# Designing a minibinder for a *Rhodospirillum rubrum* effector-binding protein

The target is "transcription activator, effector binding" from *Rhodospirillum rubrum*, possibly a single domain of it.

Target sequence: MPALDVRPLPAMIFASLRHIGPYGEAGETFRKITDWAVSEGVMTPETQILGLSYDDPKTTPAEILRYDACVTLKTPVALPPGMQLMALPACSWVMMTHKGPYETMGETFTKLYAALAEHPTLVPIATGAIEIYVNDPATTAPADLITELGVAVLEGADGF

Starting binder: MFISLDELLEKYMEEDDDLDEVVENAVEELIEKFGLEDDEEYEEEFREVFEELKDRFEKKKKR

All structures and effects here are predictions, and no binding was measured.

## The binder's N-terminus and helix 2

What does Leu5→Ala + Asp6→Pro + Phe34→Tyr do to the starting binder? It is expected to hurt. Neither this mutant, altered in helices 1 and 2, nor the start settles into a reliable position on the target, so contacts cannot explain the loss. The start remains the working design.

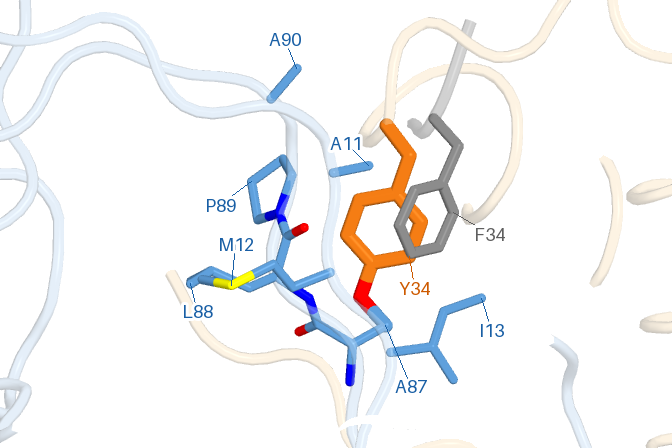
Phe34→Tyr near target Ala11, Ala87 and Pro89, with the old side chain gray, the new one orange and target residues blue. Here and below, any dashes link polar atoms that lie close in one sampled model; the text goes by what most predictions agree on, which may be fewer bonds.

How does Met1→Leu + Phe2→Leu, in the binder's opening loop, fare? Predicted affinity rises, and this becomes the working design. The binder now docks in a defined way. Leu1 lies against target Leu88, Pro89, Cys91 and Thr127, while Leu2 nestles among target Phe14, Leu52, Tyr54, Met86 and Leu88. Branched aliphatic side chains plausibly suit this largely nonpolar patch, though neither mutation can take sole credit.

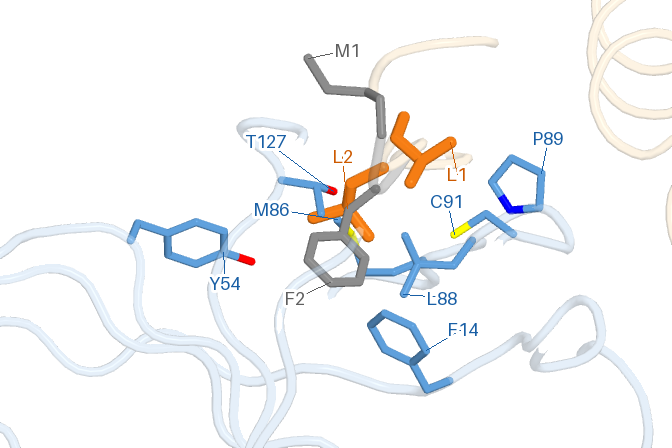
Met1→Leu + Phe2→Leu with target Phe14, Tyr54, Met86, Leu88 and Pro89.

## Helix 3 and the target's 74–79 loop

What follows from Tyr42→Leu + Glu52→Asp in helix 3? Predicted affinity holds roughly steady, and neither is kept. Tyr42 only grazed target Ile13, Lys74 and Pro76, whereas leucine rests on Pro76, and binder Val49 picks up target Leu85. The shorter Asp52 almost loses target Ala78, so small gains and losses may cancel.

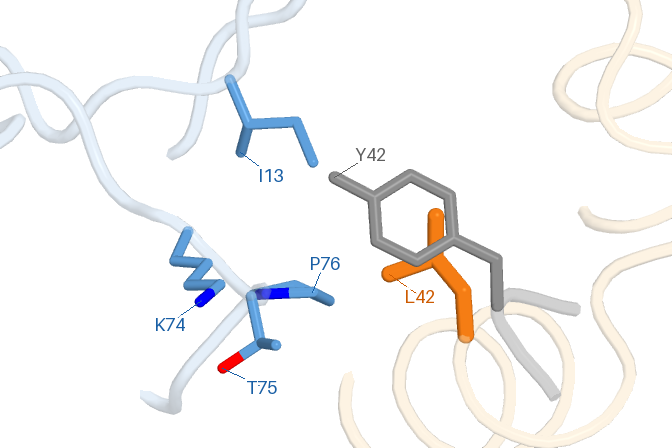
Tyr42→Leu beside target Ile13, Lys74, Thr75 and Pro76.

And Tyr42→Gln + Val49→Ala + Arg56→Gln, along the same helix? Little change is expected, so the working design stands. Gln42 merely brushes target Ala11, and Ala49 gives up valine's packing on target Pro76 and Val77. Gln56 trades a hydrogen bond to the target Leu79 backbone for contact with Ala78. Binder Phe34 and Glu45 also lose packing, but new hydrogen bonds from binder Asp6 and Glu7 to target Leu85 and Gln84, respectively, may compensate.

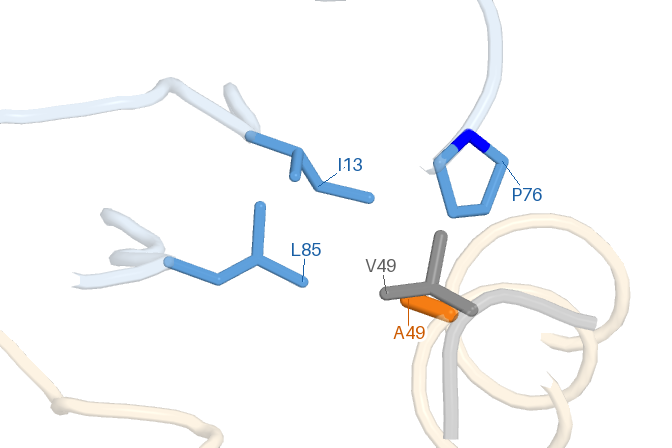
Val49→Ala near target Ile13, Pro76 and Leu85, with the old binder overlaid on the new pose.

What about Ile3→Tyr + Arg56→Phe, near opposite ends of the binder? This is a predicted loss, and it is dropped. Ile3, in the opening loop, made a backbone hydrogen bond with target Ala87, and Arg56 bonded to the target Leu79 backbone. The mutant has no dependable placement, which leaves unclear whether one aromatic ring or both are responsible.

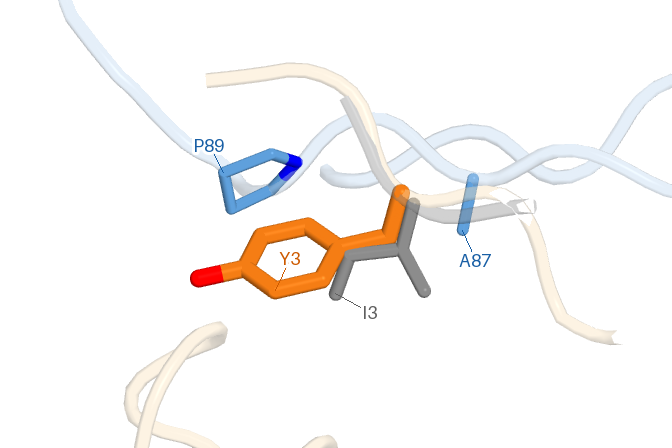
Ile3→Tyr next to target Ala87 and Pro89.

## The target's 84–88 strand and the loops around it

How does the binder respond to Ser4→Asn + Leu5→Ala + Phe34→Leu? Predicted affinity rises sharply, and all three enter the working design. Asn4, just before helix 1, keeps serine's hydrogen bond to target Gln84 and its packing on Met86. Ala5 keeps the backbone pairing with target Leu85. In helix 2, Leu34 still covers target Ala11, Ala87 and Pro89 but no longer reaches Leu88, and binder Phe46 gains target Leu85.

So little changes in the contacts that they hardly explain the size of the gain. Smaller side chains at 5 and 34 may let the binder sit closer. Leu5→Ala was also in the first mutant, so its earlier company or background evidently mattered.

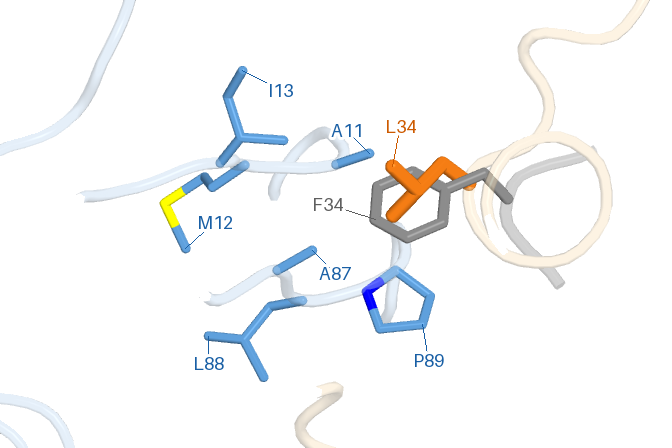
Phe34→Leu among target Ala11, Ile13, Ala87, Leu88 and Pro89.

What is the effect of Tyr42→Phe + Glu52→Ala in helix 3? The prediction is essentially unchanged, and the pair is set aside. Tyr42 had been hydrogen-bonding to the target Lys74 backbone. Phenylalanine lacks the hydroxyl but packs against target Lys74, Thr75 and Pro76, while Ala52 scarcely reaches target Ala78. Neither that bond nor the long glutamate appears essential.

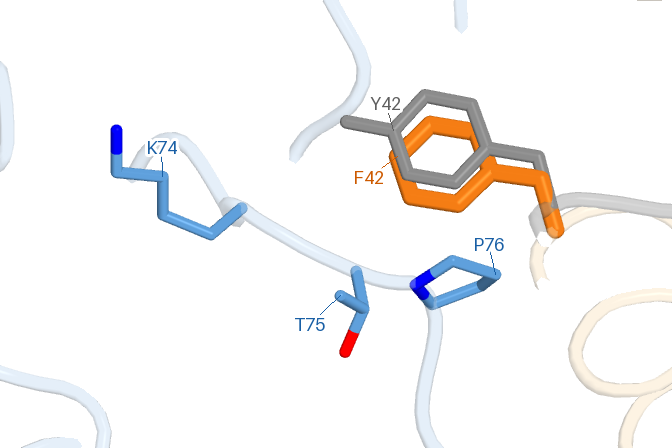
Tyr42→Phe against target Lys74, Thr75 and Pro76.

Where does Ile3→Tyr + Arg56→Met lead? It is expected to reduce affinity, so it is not adopted. Tyr3 retains isoleucine's backbone bond to target Ala87 and its packing on Ala87 and Pro89, and binder Leu1 gains target Cys91. However, Met56 cannot replace arginine's bond to target Leu79, and binder Glu52 leaves target Ala78. Helix 3 may have loosened, but tyrosine, present in both losses involving position 3, is also a suspect.

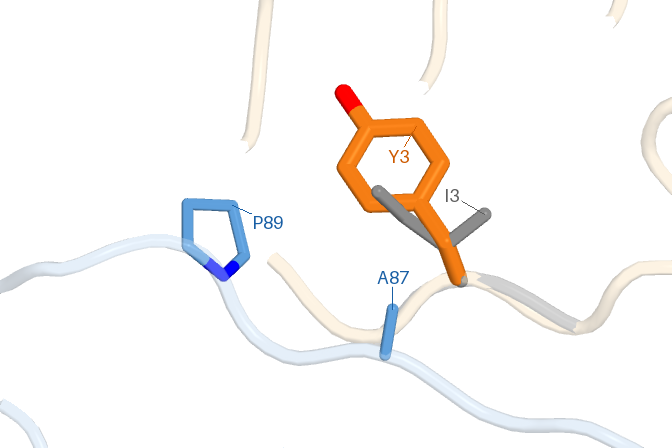
Ile3→Tyr with target Ala87 and Pro89.

What happens with Asn4→Tyr + Glu52→Leu? The result is a large predicted loss, and the working design stays. Asn4 had engaged target Gln84 and Met86, and Glu52 target Ala78, but the mutant no longer docks convincingly. Since position 52 accepted aspartate and alanine, the likelier cause is a bulky ring where small polar residues fitted.

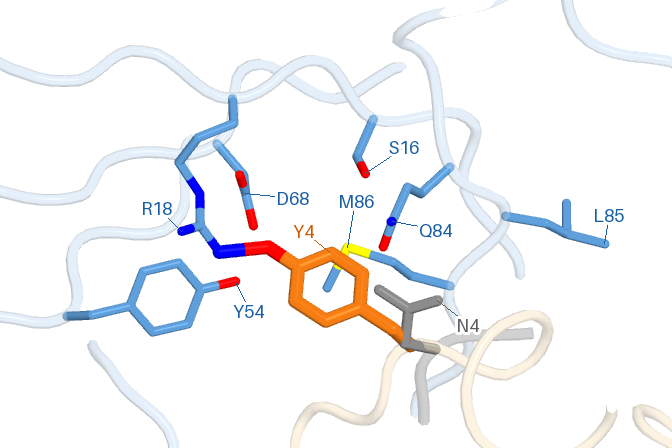
Asn4→Tyr near target Tyr54, Gln84, Leu85 and Met86.

How does Leu30→Asp + Val49→Ala, in helices 2 and 3, compare? Predicted affinity falls steeply, and both are discarded. Leu30 had only skimmed target Ala87, while Val49 rested on target Pro76 and Val77. Now no clear binding position emerges. Ala49 was tolerated in an earlier mutant, which points tentatively to Asp30, whose charge could disrupt nonpolar packing within the binder.

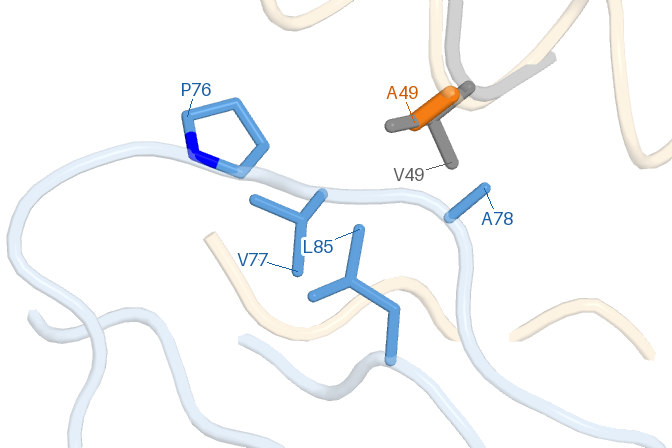
Val49→Ala near target Pro76, Val77, Ala78 and Leu85, with the mutant overlaid on the working design's pose.

## Along helix 3 and across to helices 1 and 2

What comes of Glu45→Asp + Arg56→His, both in helix 3? The pair is expected to hurt greatly and is not retained. Position 45 moves from target Thr75 and Pro76 to Ala90. Position 56 abandons the target Leu79 backbone for Pro76, Val77 and Leu85. Binder Tyr42 loses its hydrogen bond, and Ile3 and Glu52 lose packing. Together these changes suggest that the helix has shifted to a less favorable position.

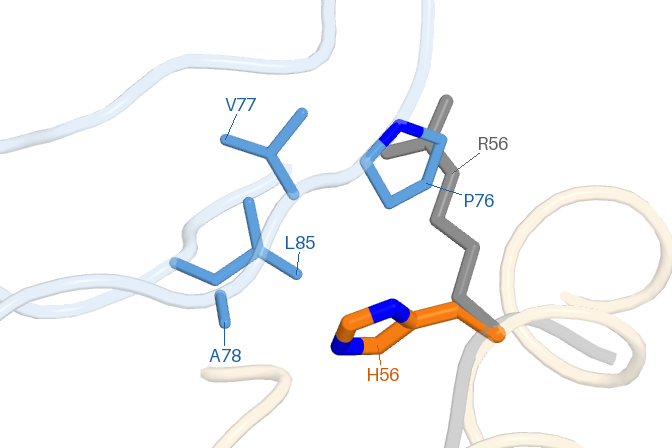
Arg56→His by target Pro76, Val77, Ala78 and Leu85, with the old binder overlaid on the new pose.

What does Asp6→Arg + Tyr42→Met do? It is expected to enhance affinity, and both join the working design. In helix 1, Asp6 hardly met target Gln84, but the longer arginine hydrogen-bonds to it. Met42 gives up the bond to target Lys74 while still lying on Thr75 and Pro76. Other replacements at 42 came in neutral mutants, so Arg6 is the more plausible source of the gain.

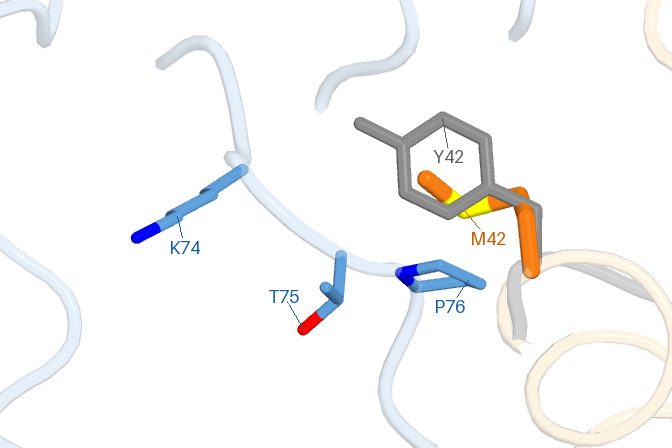
Tyr42→Met alongside target Lys74, Thr75 and Pro76.

And Asp38→Gly + Glu45→Ala + Lys60→Ala? This is a predicted gain, and all three are carried forward. Ala45 touches target Pro76, as glutamate did. Binder positions 38, in a loop, and 60, late in helix 3, have no lasting target contact before or after. The contacts do not account for the gain. Alanine's preference for helices, or removing a charge beside target Pro76, might contribute.

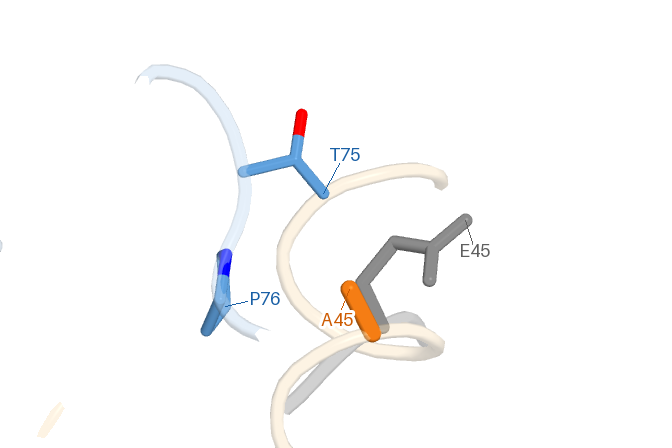
Glu45→Ala beside target Thr75 and Pro76.

How does Val22→Ala + Arg56→Glu turn out? Predicted affinity stays about level, and the working design is unchanged. Position 22, in helix 2, stays clear of the target either way. Glu56 loses the bond to the target Leu79 backbone, and binder Asn4 loses its bond to target Gln84. Arginine at 56 therefore seems dispensable here, which cautions against blaming the earlier losses on its bond alone.

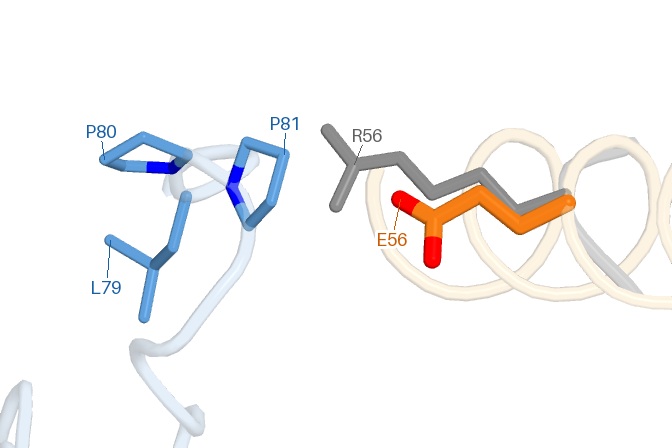
Arg56→Glu near target Leu79, Pro80 and Pro81.

What is the effect of Ala5→Lys + Leu34→Phe? It is expected to reduce affinity severely, and neither is kept. Ala5 sat against target Leu85, and Leu34 against target Ala11 and Ala87, but the mutant's placement becomes uncertain. Both positions grow, mirroring the large gain when both shrank. Crowding is a reasonable inference, although Phe34 allowed docking earlier and lysine also brings a charge.

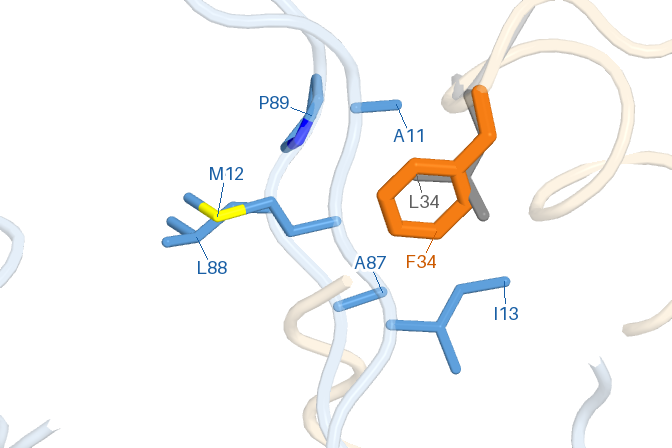
Leu34→Phe near target Ala11, Ala87, Leu88 and Pro89, with the mutant overlaid on the working design's pose.

What about Glu43→Arg + Glu52→His in helix 3? No real change is predicted, so neither is adopted. Position 43 makes no sustained target contact with either charge, and His52 rests on target Ala78 just as glutamate did. Both sites appear permissive.

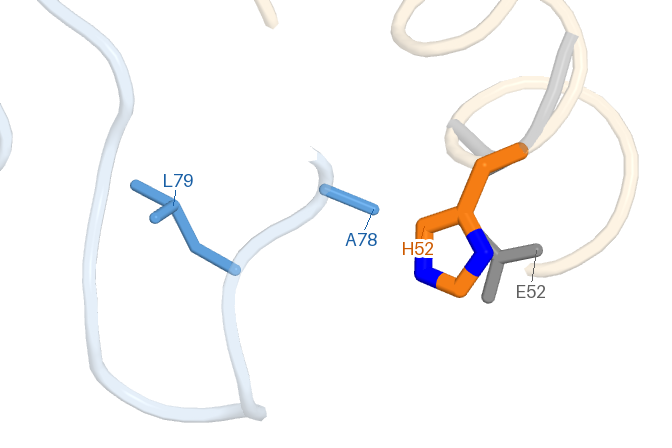
Glu52→His next to target Ala78 and Leu79.

## The whole interface

The best design overall is the working design reached with Asp38→Gly + Glu45→Ala + Lys60→Ala. It has a confidently modelled interface and is expected to bind far better than the start.

Final binder: LLINARELLEKYMEEDDDLDEVVENAVEELIEKLGLEGDEEMEEAFREVFEELKDRFEKAKKR

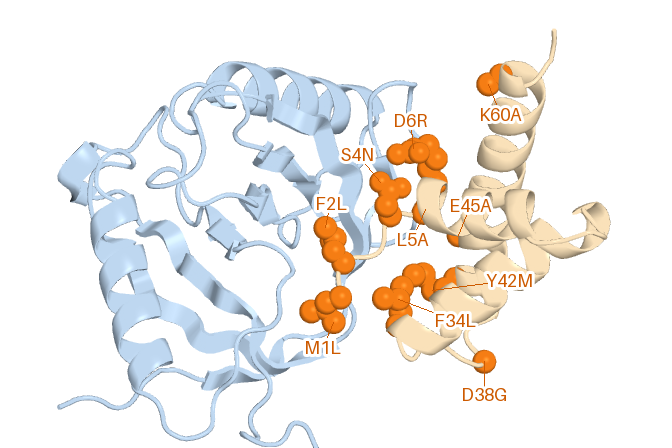
The final complex, with the target pale blue, the binder pale orange and side chains that differ from the start as orange spheres.

The predictions favor leucines at binder positions 1 and 2, covering the nonpolar patch around target Phe14, Tyr54, Met86 and Leu88. Binder Ile3 and Ala5 then pair by their backbones with target Ala87 and Leu85. A small polar residue at 4 and arginine at 6 suit target Gln84, while a modest leucine at 34 suits target Ala11 and Ala87.

Along helix 3, the favored face is nonpolar: binder Met42, Ala45, Phe46 and Val49 gather around target Pro76, and the last two also reach target Leu85. Positions 42 and 52 accept varied side chains, and Arg56 supplies a hydrogen bond that can sometimes be spared.

The predictions disfavor added bulk at binder positions 3 to 5, a return to phenylalanine at 34, a charge at 30, and Asp45 together with His56. Each of these warnings comes from combined mutations, so the individual blame remains an inference.